The starting design is a 115-residue nanobody sitting against a bacterial DUF433 domain-containing protein.

Target sequence: MTPIPVIHKQYVEWRKNGYWIKESRVSLDSVVYAFLNGTSPEAIVQSFPVLTLEQVYGAIAFYLANREAIDAYLREGEAEFEKLRQAARDRKN

Starting nanobody: QVQLVESGGGLVQAGGSLRLSCAASGFLLSNYNSAWYRQAPGKEREWVAAINGFTNKKKYADSVKGRFTISRDNAKNTVYLQMNSLKPEDTAVYYCYVGYRDEYWGQGTQVTVSA

Predicted starting complex, target first:
């Protein structure tokens, strides 16, 4: 018996040196930080109305499936923020 | 095309206030860290303040803490630096910085604080 065709979607893509919600300008970081702070997927949609509830749940599922790697990725981003104190004079000439 | 455009600089007397603006186009500030740097004549560019785009955590250089406030308006895609109780040593060109994995700089806006 052949299974009924279903949609297989990816919700997160790598571009511009980061993970992003596909077909949006919203970063994975934004959704994951809200999720980790206890914000429900429904409330996250209210904060990011460009996203569908499907996209928010897809991003959360991606995070939960890849926790170790994405946690490390987020720590790298936090380290970039902490380095701003040390970022020097001539970044753009 | 990505652009950062600073505005709000000028001449002000000591004790006065200014608000700097940095309007971004071509990307969303909420996906980046934003910061202000300044460079006085003959000195190296120094960090002034930063705001984390994801957590809204704010940090300030000790020399401006309590006087300057960084903030962001996501609807206008603009980051601000409210500068109060200005001193002559705050005189500098102020640069907007936006970065997370890559970085962008504004062209700078002059702030001059007269004694």
């Amino acid at each position: 018996m052949t299974p009924i065709p279903v949609i297989h979607k990816q919700y997160v893509e790598w571009r511009k040196n980061g993970y992003w919600i596909k077909e949006s300008r919203v970063s994975l970081d934004s959704v994951v930080y809200a999720f980790l702070n206890g914000t429900s997927p429904e409330a996250i949609v209210q904060s990011f109305p460009v996203l569908t509830l499907e996209q928010v749940y897809g991003a959360i599922a991606f995070y939960l499936a890849n926790r170790e790697a994405i946690d490390a990725y987020l720590r790298e981003g936090e380290a970039e923020f902490e380095k701003l104190r040390q970022a020097a004079r001539d970044r753009k000439n | 095309q990505v652009q950062l455009v600073e505005s709000g600089g000028g001449l002000v007397q000591a004790g006065g206030s200014l608000r700097l603006s940095c309007a971004a186009s071509g990307f969303l500030l909420s996906n980046y860290n934003s910061a202000w740097y300044r460079q006085a004549p003959g000195k190296e560019r120094e960090w002034v303040a930063a705001i984390n785009g994801f957590t809204n955590k704010k940090k300030y250089a000790d020399s401006v803490k309590g006087r300057f406030t960084i903030s962001r308006d996501n609807a206008k895609n603009t980051v601000y630096l409210q500068m109060n109780s200005l001193k002559p040593e705050d005189t500098a060109v102020y640069y907007c910085y936006v970065g997370y994995r890559d970085e962008y700089w504004g062209q700078g806006t002059q702030v001059t604080v007269s004694a």

Numbering runs sequentially along each chain, not by an antibody scheme. CDR1 lies against the target's W20, R25 and S27. CDR2 covers its Y33 and the helix face around F81, while CDR3 reaches N17, D29 and Y73. Framework side chains meet the target from L84 onward. All structures and binding effects here come from computation, not measurement.

## Round 1: K59M

The binder's K59, in CDR2, lies against target F81 and forms a salt bridge with E82. Predicted binding improves after K59M, which becomes the baseline. Methionine gives up the salt bridge but touches both residues, so an uncharged chain probably suits this partly hydrophobic spot better.

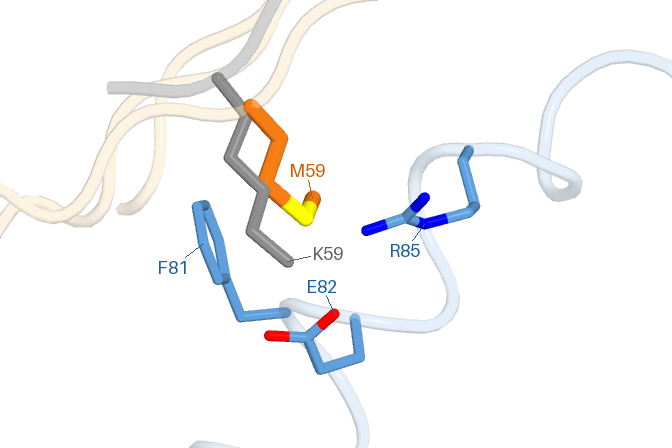
K59M beside target F81, E82 and R85, with the old side chain gray, the new one orange and target residues blue. Only one of the repeated predictions is pictured each time, with dashes for its possible hydrogen bonds; a bond that most other predictions lack is treated as absent in the text.

## Round 2: N31L

N31, in CDR1, hydrogen-bonds to the target's R25 backbone and S30, and touches V26. Basically, N31L pushes predicted binding downward, so it is dropped. Leucine reaches target V26 and F48, but its side chain cannot hydrogen-bond, and the greasy contacts apparently don't make up for that.

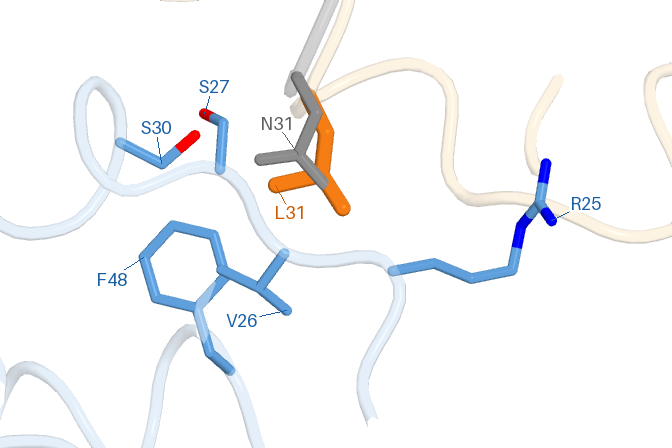
N31L with target R25, V26, S27, S30 and F48.

## Round 3: N33F

The binder's N33, also in CDR1, touches only target F81. Computed for N33F: tighter binding, and it joins the baseline. The ring spreads across the target's G77, E80, F81 and L84. Glycine leaves room on a helix surface, and phenylalanine plausibly fills it, outweighing the hydrogen bond that binder Y100 loses to target D29.

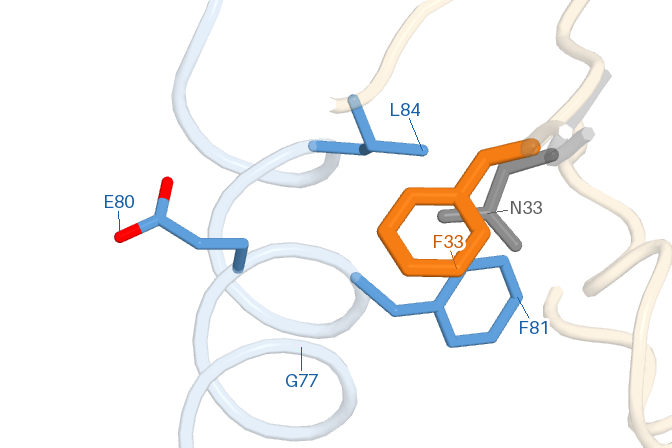
N33F with target G77, E80, F81 and L84.

## Round 4: K57H

K57, in CDR2, rests on target F81 and pairs with E82. The K57H variant is likely to bind about as well as the baseline, so lysine stays. Histidine keeps the F81 contact without the salt bridge, suggesting that this charge pair adds little.

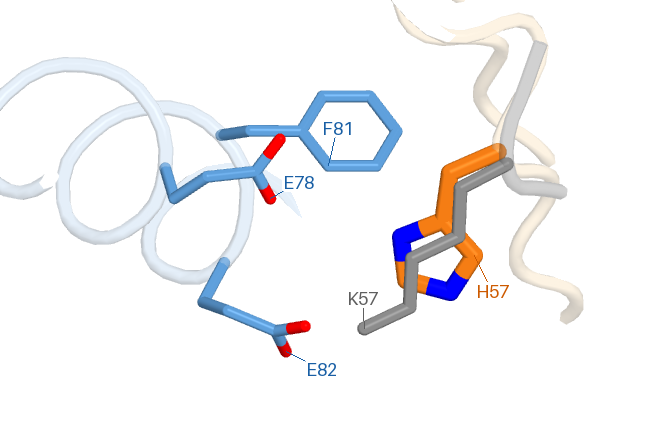
K57H with target E78, F81 and E82.

## Round 5: N31L with F33 in place

In the current baseline, N31 touches target W20, V26 and S27, and hydrogen-bonds to the R25 and S27 backbones and the S27 and S30 side chains. Here's what N31L does in the model: it lowers affinity sharply. The pose shifts, leaving leucine against target S30 and F48. The lost polar network probably helped position CDR1, and N31 stays.

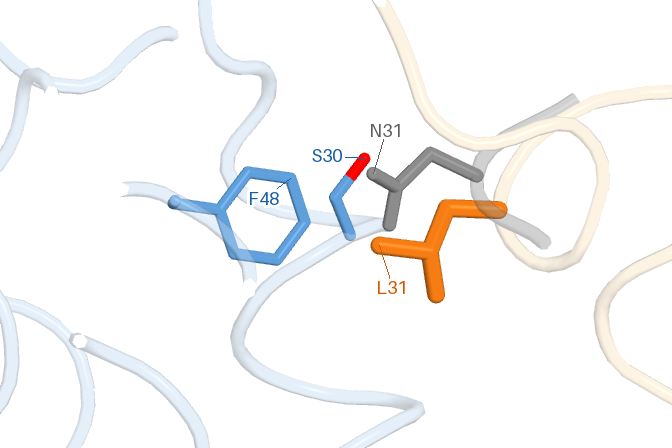
N31L near target S30 and F48, with the old binder laid onto the new pose.

## Round 6: N52H

N52, in CDR2, contacts only target F81. With N52H present, the binder's hold is expected to tighten, and the mutation is kept. Histidine touches both Y33 and F81 on the target and hydrogen-bonds to E78. A polar ring seems well matched to two aromatics with an acid alongside. Binder Y100 also regains its bond to D29.

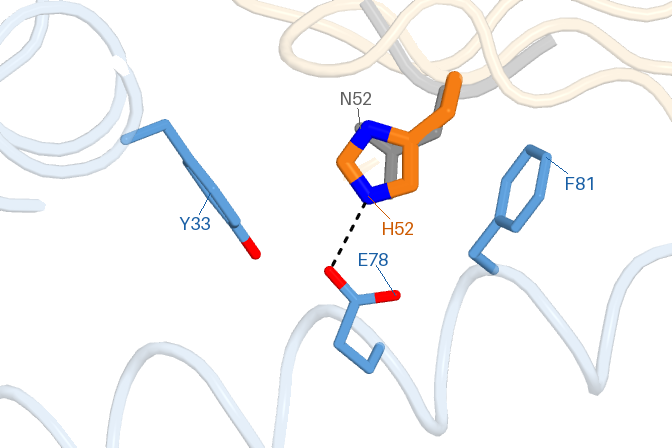
N52H with target Y33, E78 and F81.

## Round 7: L29H/S30G/R101F

In the binder's CDR1, L29 has no consistent contact and S30 only grazes the target's own S30. R101, in CDR3, lies along target N17, G18 and W20, with a salt bridge to D29 and a hydrogen bond to Y73. Predicted binding deteriorates badly after L29H/S30G/R101F, and the set is discarded.

The pose shifts, H29 meets target F48, and G30 makes only glancing contacts. F101 covers N17, G18, W20 and D29 without arginine's polar bonds, while binder N31 loses its bonds to the target backbone. Glycine may loosen CDR1, but this round can't separate the three mutations.

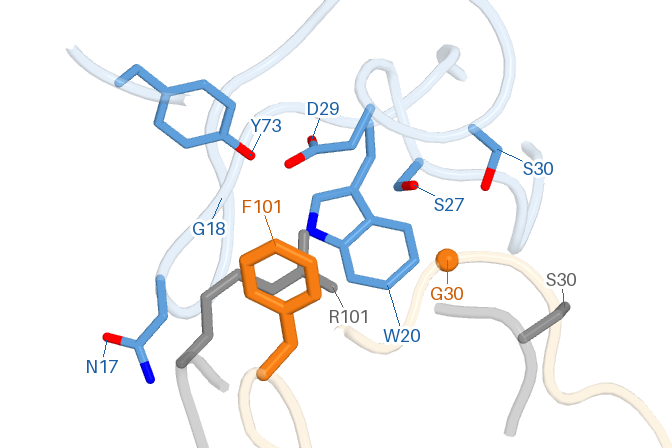
R101F and S30G with target N17, G18, W20, S27, D29, S30 and Y73.

## Round 8: L28I/I51K/Y100F

L28 in CDR1 touches target R25, and I51 in CDR2 brushes F81. Y100 in CDR3 hydrogen-bonds to D29 and also contacts G77 and E80. Basically, L28I/I51K/Y100F pushes computed binding downward, so none is kept. I28 and K51 make the same contacts as before, but F100 loses D29. The missing hydroxyl is a reasonable suspect, though the other two mutations could contribute.

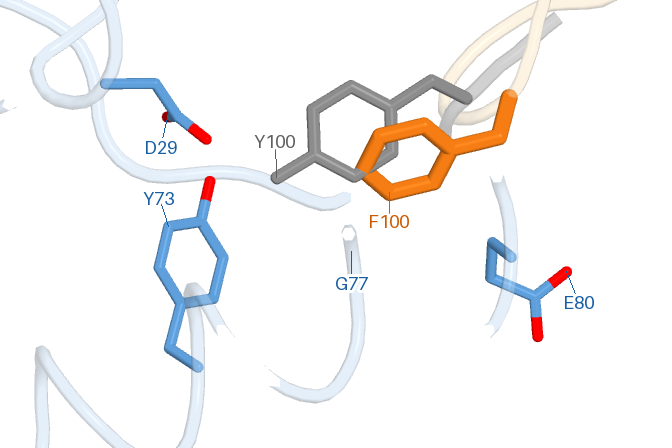
Y100F with target D29, Y73, G77 and E80.

## Round 9: L29H/I51L/R101F

The binder's L29 still has no regular partner, I51 skims target F81, and R101 holds its N17, G18, W20, D29 and Y73 contacts. Computed for L29H/I51L/R101F: tighter binding, and all three enter the baseline.

H29 and L51 add no contacts. F101 lies against target N17, G18, W20 and S27, and its backbone hydrogen-bonds to N17. Binder Y97 and E103 also pick up target R89. Aromatic packing near W20 may help, but no single mutation can take the credit. Since round 7 shares L29H and R101F, its loss now points toward S30G, or toward the absence of I51L.

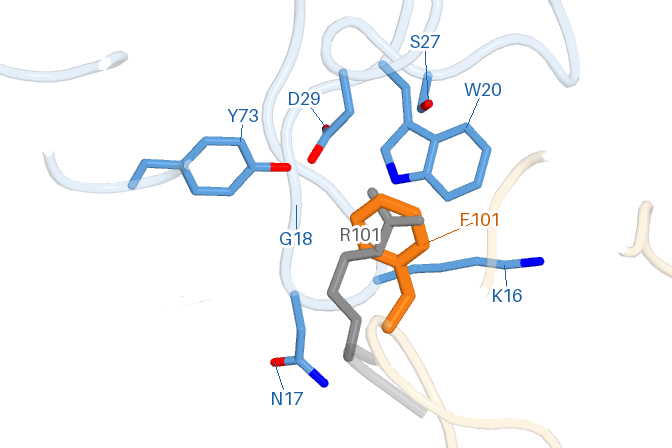
R101F with target K16, N17, G18, W20, S27, D29 and Y73.

## Round 10: Y32R

Y32, in CDR1, makes no lasting contact with the target. The Y32R variant is likely to bind about as well as the baseline and is not adopted. Arginine only grazes target W20, so this position appears peripheral.

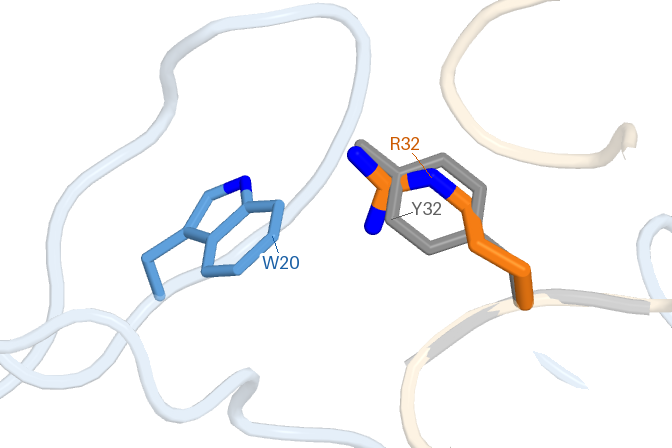
Y32R beside target W20.

## Round 11: N31Q

N31 touches target W20 and hydrogen-bonds to the R25 and S27 backbones and to the S27 and S30 side chains. Here's what N31Q does: it raises predicted affinity, and it is carried forward. Unlike leucine, glutamine preserves those bonds, although the W20 contact goes. The longer amide may reach them more comfortably, but the contacts alone don't explain the gain.

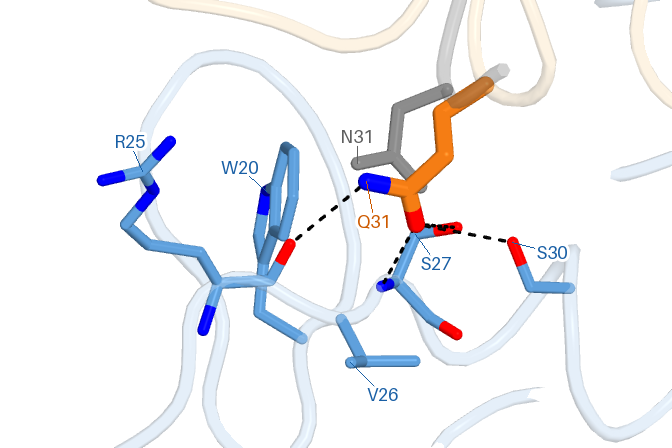
N31Q with target W20, R25, V26, S27 and S30.

## Round 12: F54A

F54, in CDR2, covers the target's D29, S30 and Y33. With F54A present, the modelled hold loosens greatly, so F54 stays. Alanine reaches only Y33, and binder Q31 loses its bonds to target S27 and S30. The ring probably both covers this helix and supports the neighbouring polar network.

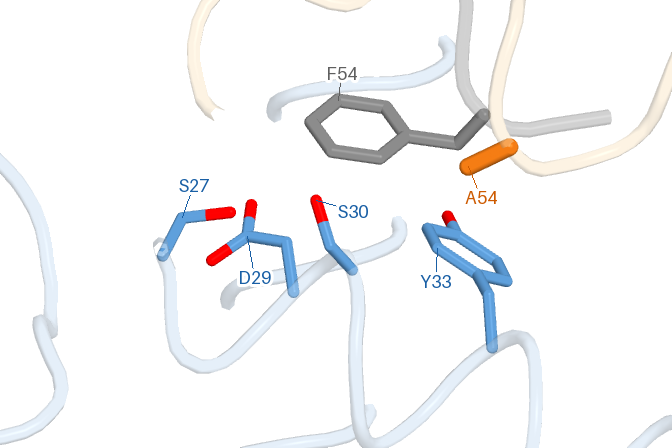
F54A with target S27, D29, S30 and Y33.

## Round 13: E103Q

E103, in CDR3, now only brushes target K92. Predicted binding remains comparable after E103Q, and the baseline is unchanged. Glutamine makes faint contact with target D90 and N93, so charge at this edge seems to matter little.

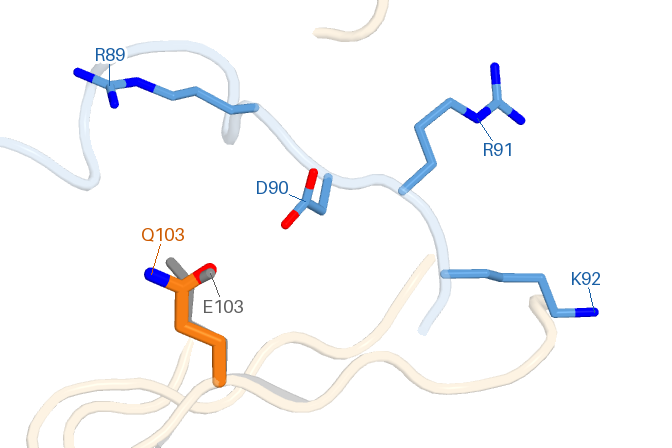
E103Q with target R89, D90, R91 and K92.

## Round 14: F54Q

Again the old residue is F54, spanning target D29, S30 and Y33. Basically, F54Q pushes expected binding downward and is set aside. Glutamine keeps D29 and Y33 but misses S30, and binder Q31 loses its bond to the R25 backbone. The drop is smaller than with alanine, consistent with bulk helping and a flat ring fitting better still.

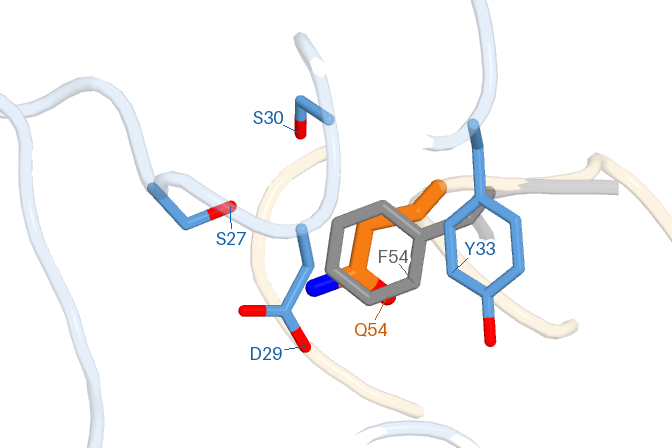
F54Q with target S27, D29, S30 and Y33.

## Round 15: L51V

L51, in CDR2, makes only marginal contact with target F81. Computed for L51V: essentially unaltered binding, so leucine remains. Valine is just as marginal, suggesting that the size of this hydrophobic residue matters little.

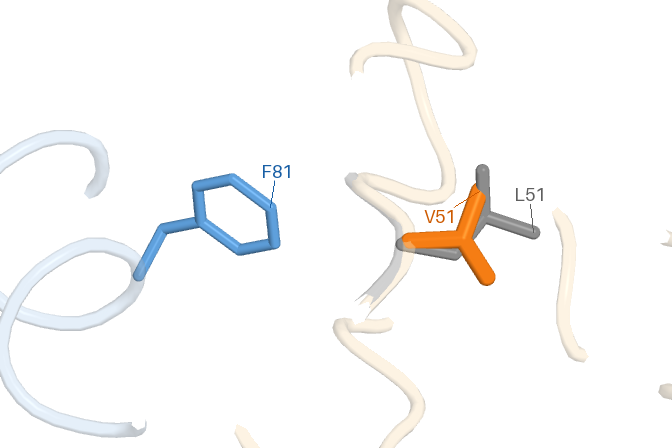
L51V beside target F81.

## Round 16: M59K

The binder's M59 lies across target F81, E82 and R85. The M59K variant is likely to bind far less avidly than the baseline, so methionine stays. Lysine restores the E82 salt bridge and bonds to that residue's backbone, but it puts a positive charge close to R85. Binder Q31 also loses its bonds to R25 and S27. Repulsion may contribute, and the preference agrees with round 1.

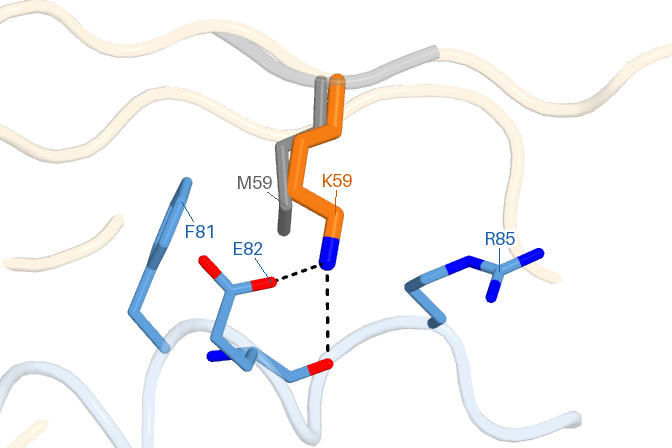
M59K with target F81, E82 and R85.

## The resulting design

The best design is the round 11 baseline, L29H/N31Q/N33F/I51L/N52H/K59M/R101F. It is predicted to bind far better than the start, with a confidently modelled interface.

Final nanobody: QVQLVESGGGLVQAGGSLRLSCAASGFLHSQYFSAWYRQAPGKEREWVAALHGFTNKKMYADSVKGRFTISRDNAKNTVYLQMNSLKPEDTAVYYCYVGYFDEYWGQGTQVTVSA

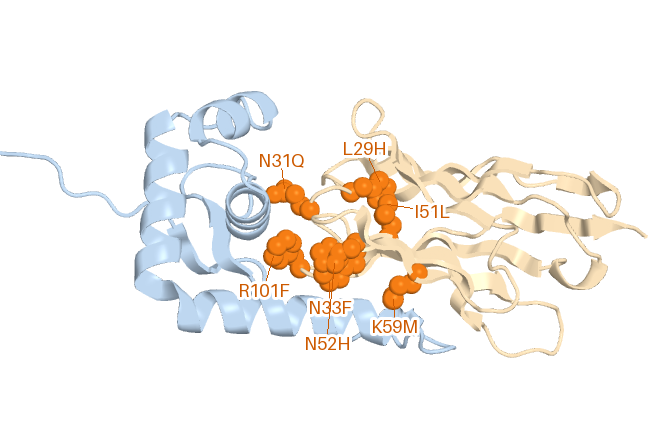
The whole final complex, with the target pale blue, the binder pale orange and side chains that differ from the start as orange spheres.

## What this target wants

The predictions favor broad coverage of the helix face around target F81: phenylalanine at binder position 33, histidine at 52 to reach E78, and uncharged methionine at 59. Binder Y37, W47, A50 and Y97 extend this surface to target L84, though none was varied.

Around the target's R25 to Y33, they favor an amide at binder position 31, preferably glutamine, and an aromatic ring at 54. Binder Y100 bonding to D29 and F101 against W20 also fit, but both were tested only in combinations. Binder positions 32, 51, 57 and 103 tolerate the single substitutions tried.

The models argue against leucine at 31, alanine or glutamine at 54, lysine at 59 and, less certainly, glycine at 30. On this surface they tend to reward close packing and a preserved hydrogen-bond network more than salt bridges.